The chemical problem at this site was how to cover exposed hydrophobic side chains while satisfying the charged ones scattered around them. The target, a DUF1854 domain-containing protein from Verrucomicrobiota, offered a surface of strands and loops, and the binder was a helical miniprotein of 64 residues. All structures and outcomes here came from computational prediction, so real binding may differ.

Target sequence: MSTTPPPDISFEQDALGRLILIAPGGTRHVNVHPAKMFPLTEKDHWISIQSENSREILCVEDPQTLPEPSRSLLLGALARRDFVPIIQVIHRIVRMADGHQWHVTTDRGDTTFEVETDESIQNLGHGRLVIVDRRNTRYLIPSVPSLDRVSKRKLEHYY

Starting binder: MFLKKEKEVLELFKGDKEAREEWLEWLDSAEGILTGYEYKENPESKKIYEENLEKIKEKIIKKR

The predicted pose of the binder on its target:
Amino acid sequence: MSTTPPPDISFEQDALGRLILIAPGGTRHVNVHPAKMFPLTEKDHWISIQSENSREILCVEDPQTLPEPSRSLLLGALARRDFVPIIQVIHRIVRMADGHQWHVTTDRGDTTFEVETDESIQNLGHGRLVIVDRRNTRYLIPSVPSLDRVSKRKLEHYY
Amino acid sequence: MFLKKEKEVLELFKGDKEAREEWLEWLDSAEGILTGYEYKENPESKKIYEENLEKIKEKIIKKR
């Protein structure tokens, strides 16, 4: 006999910090990734819950309908994905045997990351760059001409 | 709440998981990231964003 309440979903976090979805019927999906369907709105509505291979498992219309701790876990994971760091200053780019290491200041703070190949620096024209690091984190330079002279000099061999 | 173009697609997205996946793939691309960042300040980026959303809408309609 089925009960009449709508199917429930919930979220857990494992010891490694990975988000786990418990789907209707109890199936556990480990290491899921939430993504906003409409990132230009301020509301966190219509959140696709994707597997590691970018296939959608289900979509959450409104996270505010979830009880705690599921609501906070989902919204926290979503917030971590939404921000692309903006590179403001390039302090060093150090050549390595298998790529190069960038030491930068972003709007999220100072960071160091590794870039595997020159193809990971995607030039979108008009001084706009997207850099993908070895961990698949994306960094944005919205305007190379707006960077300080030293930062621009360090970039000139890479784009 | 939603941009006008997003409202037009929302109902169609509800029935098409594959279209949602394709839209999210574009949003995560370099073009999608930059366009989203520039959306409010750059009319060309607004146009590109809306055109890509319209492309997904048209694909959903053609499948029906």

In the starting model, the binder's first helix lay against target M37, F38 and W46. The second ran past target E56 toward R138, the third covered target L124, V130 and L140, and the fourth touched target L40. Each variant was compared with the parent, meaning the best design up to that point, and every edit was made on the binder.

The first variant combined R20->Y, L24->F and E38->F. Binder R20 had touched target M37 and paired with E56, binder L24 had rested on target A35 and M37, and binder E38 had paired with target R128. Predicted affinity fell sharply. No reliable pose emerged, so the new contacts could not be read, though trading two salt bridges for bulky rings was a plausible cause.

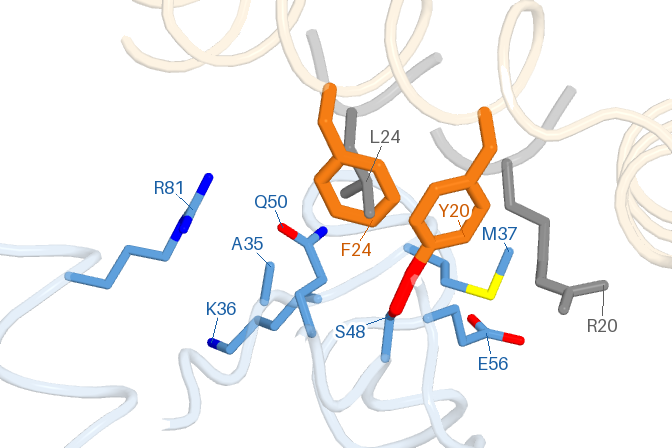
Binder edits L24->F and R20->Y near target A35, M37 and E56, with old side chains gray, new ones orange and target residues blue. Throughout, dashed lines are the polar contacts of just the one model drawn; only those that persist from model to model count as bonds in the text.

R20->K changed only the arginine that met target M37 and E56. This was predicted to strengthen binding, and it became the parent. Lysine kept the salt bridge and also packed against target E56, while the binder's N-terminus gained contacts with target T41 and E42. The shorter cation may have seated a little differently, although some contacts with target F38 and W46 were lost.

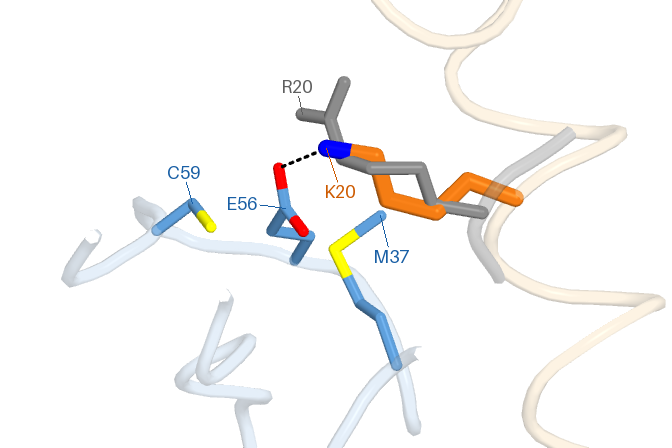
Binder R20->K beside target M37, E56 and C59.

Y39->E replaced a binder ring that lay on target L40. Predicted affinity decreased. The glutamate only grazed target L40 and K43, probably because a carboxylate makes a poor cover for a leucine.

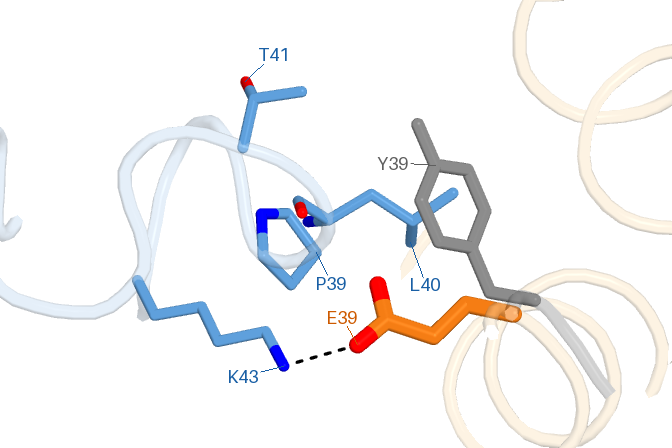
Binder Y39->E beside target P39, L40 and K43.

Next came K14->Y, D28->R and E38->Y. Binder K14 had no stable partner, whereas binder D28 paired with target R81 and R138, and binder E38 with target R128. The combination was predicted to weaken binding. The pose shifted, with binder R28 hydrogen-bonding to target Q50 and S54, binder Y38 lying on target L140, and binder Y14 only brushing target W46. Removing two acids and adding a cation likely suited this arginine-rich surface poorly.

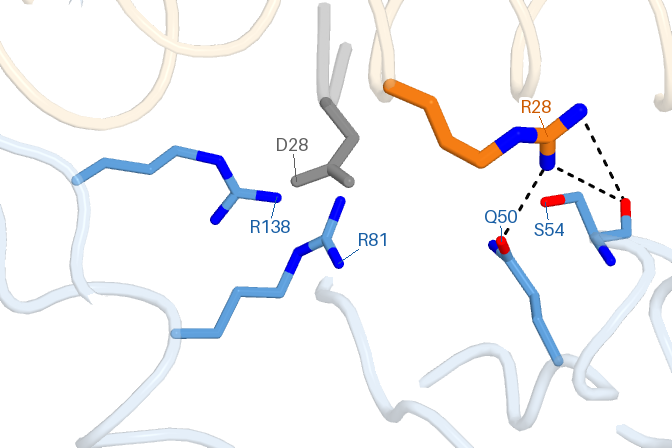
Binder D28->R among target Q50, S54, R81 and R138.

K14->R, K20->R and I33->M altered the unengaged lysine, the lysine paired with target E56, and an isoleucine on target V84 and R138. Predicted affinity was essentially unchanged, and the parent stayed. Binder R14 lay on target W46 and formed a salt bridge with target E61, while the other two positions kept their main partners. Lost N-terminal contacts may have offset the new ones.

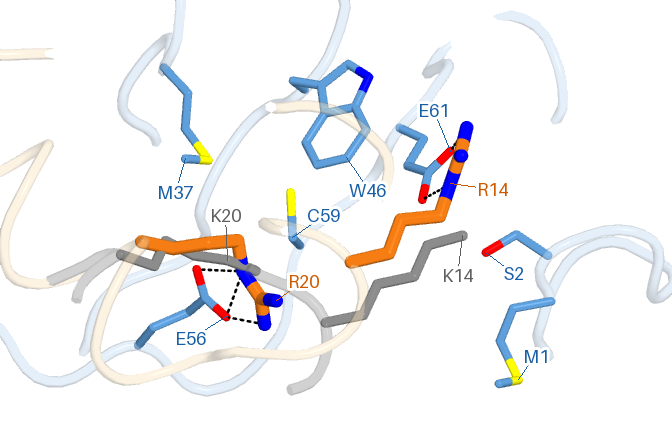
Binder K20->R and K14->R near target M37, W46, E56 and E61.

K14->R and K20->R were then joined with L34->M, at a leucine that touched target L124, R128 and L140. Predicted affinity rose, and all three edits were carried forward. Binder R14 again reached target W46 and E61, and binder M34 kept target L124 and R128 while exchanging L140 for P142. Flexible methionine may have fitted this shallow patch better, but the previous variant also differed at position 33, so the credit could not be assigned.

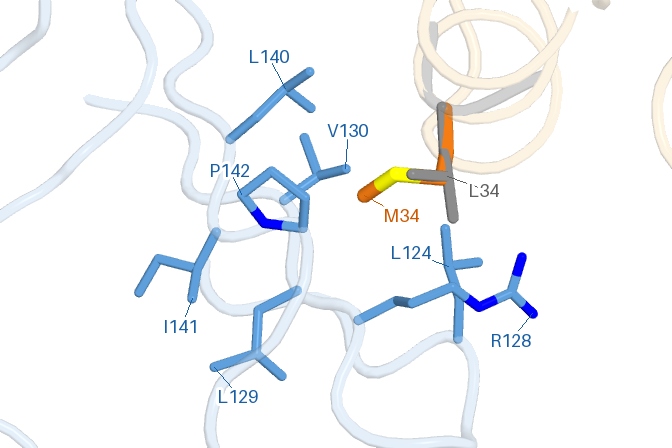
Binder L34->M against target L124, R128, L140 and P142.

Another variant carried K17->N, E21->Y and Y39->F. Binder K17 and E21 both hydrogen-bonded to the backbone of target E56, with E21 also against target R55, and binder Y39 covered target L40. A large decrease in affinity was predicted. Binder F39 still covered the leucine, but both hydrogen bonds disappeared, with binder N17 scarcely reaching target E56 and binder Y21 lying on target S54. The loosened grip on that loop seemed the likelier cause.

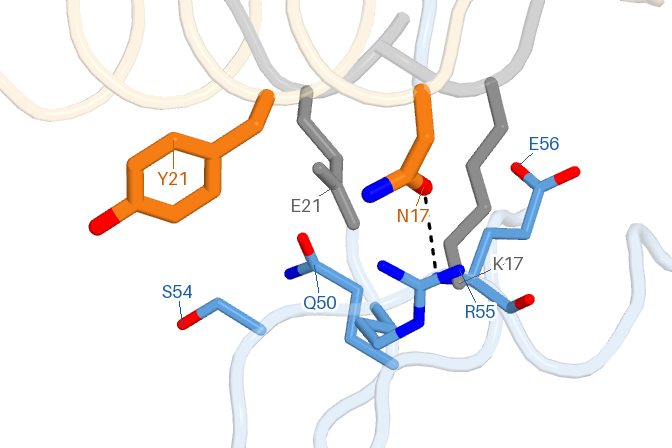
Binder E21->Y and K17->N beside target S54, R55 and E56.

L10->F enlarged a binder residue nestled against target F38 and W46. Predicted affinity fell. The ring kept both partners and added target C59, but binder F2, F13 and R14 all lost target W46. The extra bulk apparently displaced its neighbours from the tryptophan.

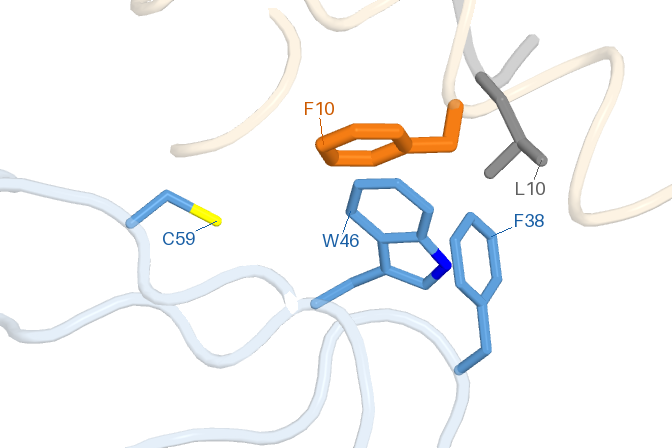
Binder L10->F against target F38, W46 and C59.

E11->R, L27->P and D28->V came together. Binder E11 made no lasting contact, binder L27 sat on target M37 and P39, and binder D28 held target R138 through a salt bridge and a backbone hydrogen bond. The set was predicted to weaken binding greatly. The pose moved, binder R11 and V28 found no partners, and binder P27 merely brushed target L124. Proline, which lacks an amide hydrogen, may have distorted the end of the second helix.

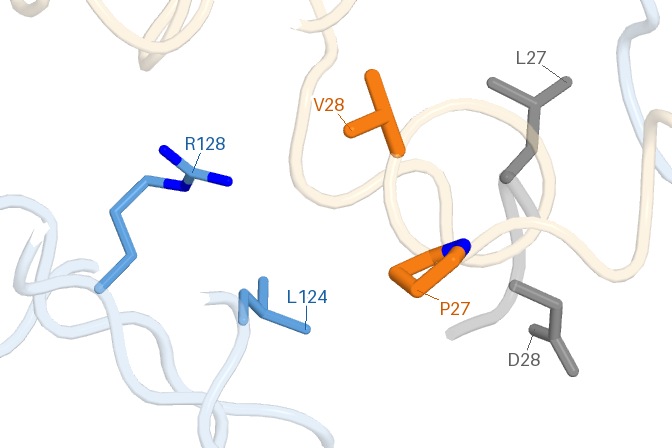
Binder L27->P and D28->V near target L124 and R128, with the old binder laid onto the new pose.

R20->Y was then tested alone, removing the arginine on target M37 and E56. Predicted affinity dropped steeply. Tyrosine touched both residues and hydrogen-bonded to target S48 and E56, yet the salt bridge was gone, and binder R14 lost target W46 and E61. Since lysine had served here too, the position seemed to need a flexible cation, for which neutral hydrogen bonds were no substitute.

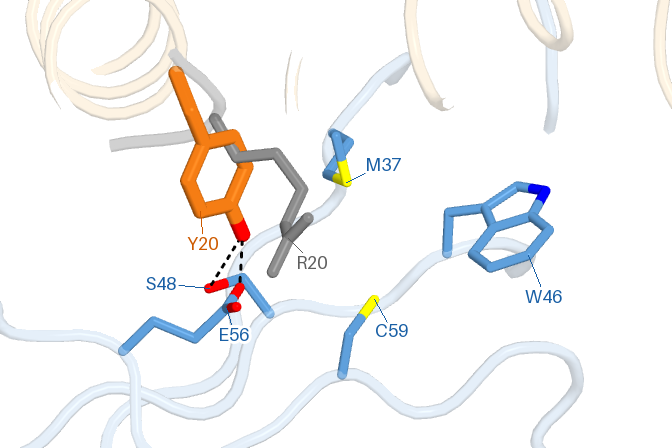
Binder R20->Y among target M37, S48 and E56.

A30->L, G36->P and Y49->F changed an alanine tucked against target Q122, L124 and V130, a glycine grazing target L40, and a tyrosine lying on that same leucine. The model predicted much weaker binding. Binder L30 lost target L124, binder P36 touched target P39 and L40, and binder F49 kept its contact. Crowding at position 30 or a proline within the third helix could each have been responsible.

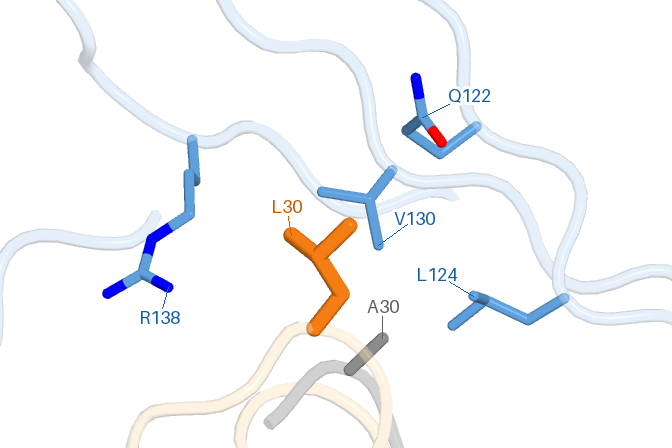
Binder A30->L against target Q122, L124 and V130.

E21->K reversed the charge of the binder residue that lay on target R55 and hydrogen-bonded to the backbone of target E56. Predicted affinity decreased. Lysine gave up both interactions and hardly reached target S54. Its amine could not accept a hydrogen bond, and the nearby target arginine probably repelled it.

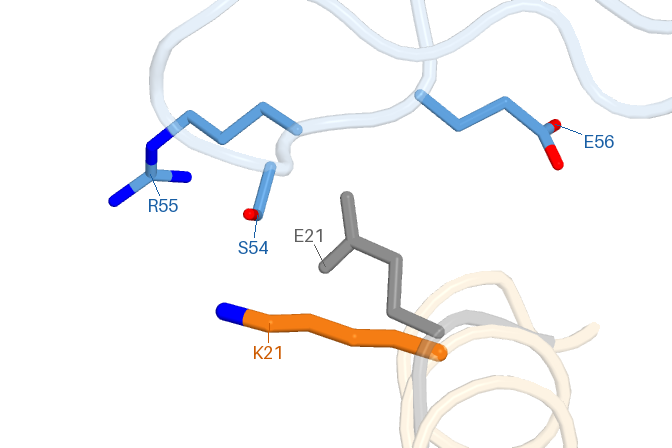
Binder E21->K beside target S54, R55 and E56.

D28->Q, I33->M and G36->V replaced the aspartate paired with target R138, the isoleucine on target V84, R138 and L140, and the glycine near target L40. Together they were predicted to strengthen binding, and this became the parent. Binder Q28 hydrogen-bonded to target Q50, binder M33 kept only target R138, and binder V36 packed on target P39. Binder L24 and M34 also picked up target A35 and L140, respectively. Valine plausibly added hydrophobic cover where glycine had offered none, though it was not tested alone.

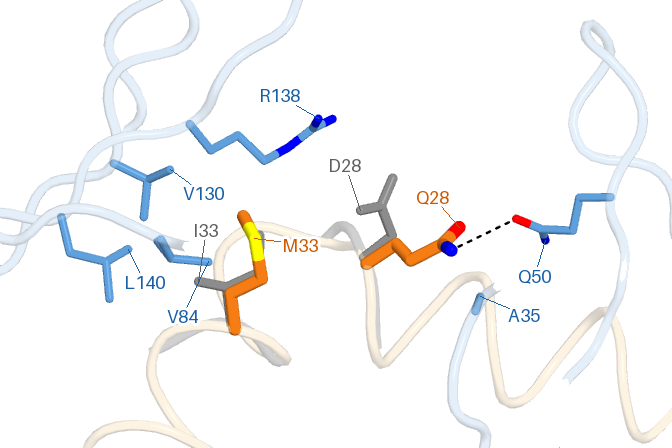
Binder I33->M and D28->Q near target Q50, V84, R138 and L140.

The next variant carried L24->M, A30->Q and Y49->L. Binder L24 had touched target A35, M37 and Q50, binder A30 target Q122, L124 and V130, and binder Y49 target L40. Predicted affinity fell. Binder M24 moved toward target K36 and S48, binder L49 stayed on target L40, and binder Q30 retained only target L124. As with leucine, a larger residue at position 30 made fewer contacts, suggesting limited room.

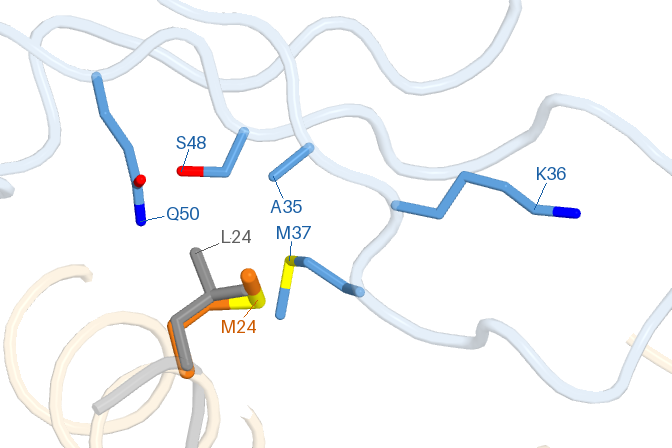
Binder L24->M among target A35, K36, M37, S48 and Q50.

R14->S, R20->W and Q28->S removed the arginine on target W46 and E61, the arginine on target M37 and E56, and the glutamine bonded to target Q50. Predicted affinity decreased markedly. The serines made little or no contact, and binder W20 lay on target M37 and F38. Losing both salt bridges was the likely cost, in keeping with the tyrosine result at position 20.

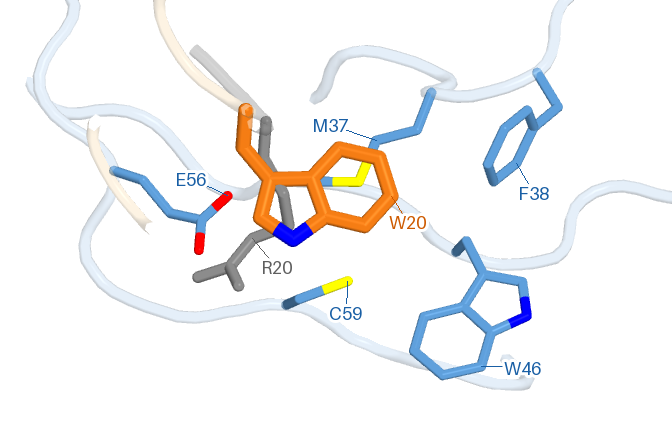
Binder R20->W near target M37, F38 and E56.

E6->K, A30->K and M34->Y altered a glutamate lying on target F38, the alanine against target Q122, L124 and V130, and the methionine spanning target L124, R128, L140 and P142. This was predicted to weaken binding severely. Binder K6 paired with target E42, but binder K30 kept only target L124, and binder Y34 lost target L140 and P142. The larger residues probably kept the third helix from seating closely, and the first helix also lost contacts with target F38.

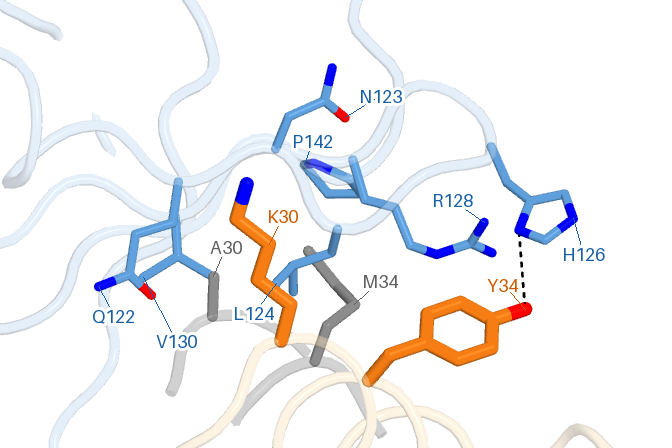
Binder M34->Y and A30->K near target L124, R128, V130 and P142.

Q28->D restored aspartate in place of the glutamine bonded to target Q50. Predicted affinity held about level, and the parent was kept. Aspartate regained its salt bridge and backbone hydrogen bond with target R138. The two arrangements appeared interchangeable, which pointed to I33->M, G36->V or both as the source of the earlier gain.

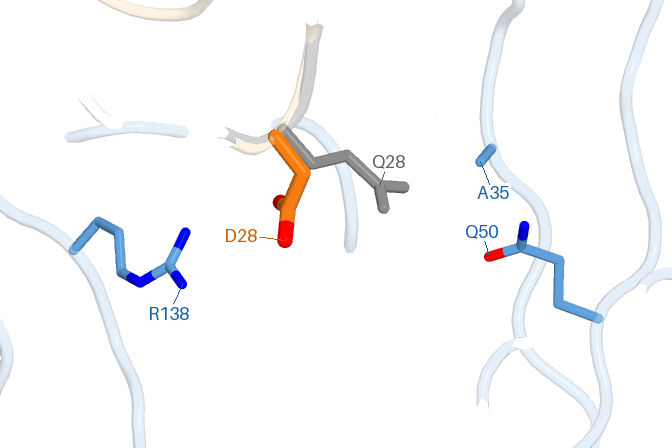
Binder Q28->D near target A35, Q50 and R138.

The best design was therefore the parent that arose from D28->Q, I33->M and G36->V, and it also carried K14->R and L34->M. Its modelled interface was confident, and its predicted affinity was far higher than at the start.

Final binder: MFLKKEKEVLELFRGDKEAREEWLEWLQSAEGMMTVYEYKENPESKKIYEENLEKIKEKIIKKR

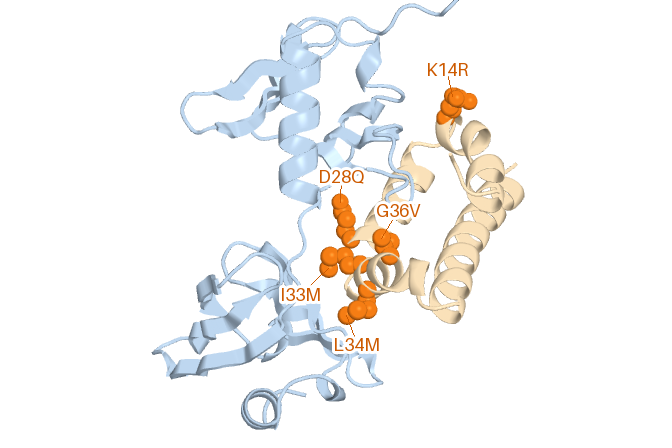
The whole final complex, with the target pale blue, the binder pale orange and side chains that differ from the start as orange spheres.

The predictions favored closely fitted hydrophobic cover bordered by complementary charges. The clearest preferences, from single edits, were for arginine or lysine at binder position 20 facing target E56, glutamate at 21 beside target R55, leucine over phenylalanine at 10 on target F38 and W46, and tyrosine over glutamate at 39 on target L40. Position 28 accepted either aspartate or glutamine.

Grouped edits gave softer support for binder arginine 14 on target W46 and E61, a small residue at 30 against target L124 and V130, methionine at 34 reaching target P142, and valine at 36 on target P39. The predictions disfavored aromatic rings at binder position 20, a positive charge at 21 and, less certainly, helical prolines, bulk at 30 and loss of the acid at 38 facing target R128.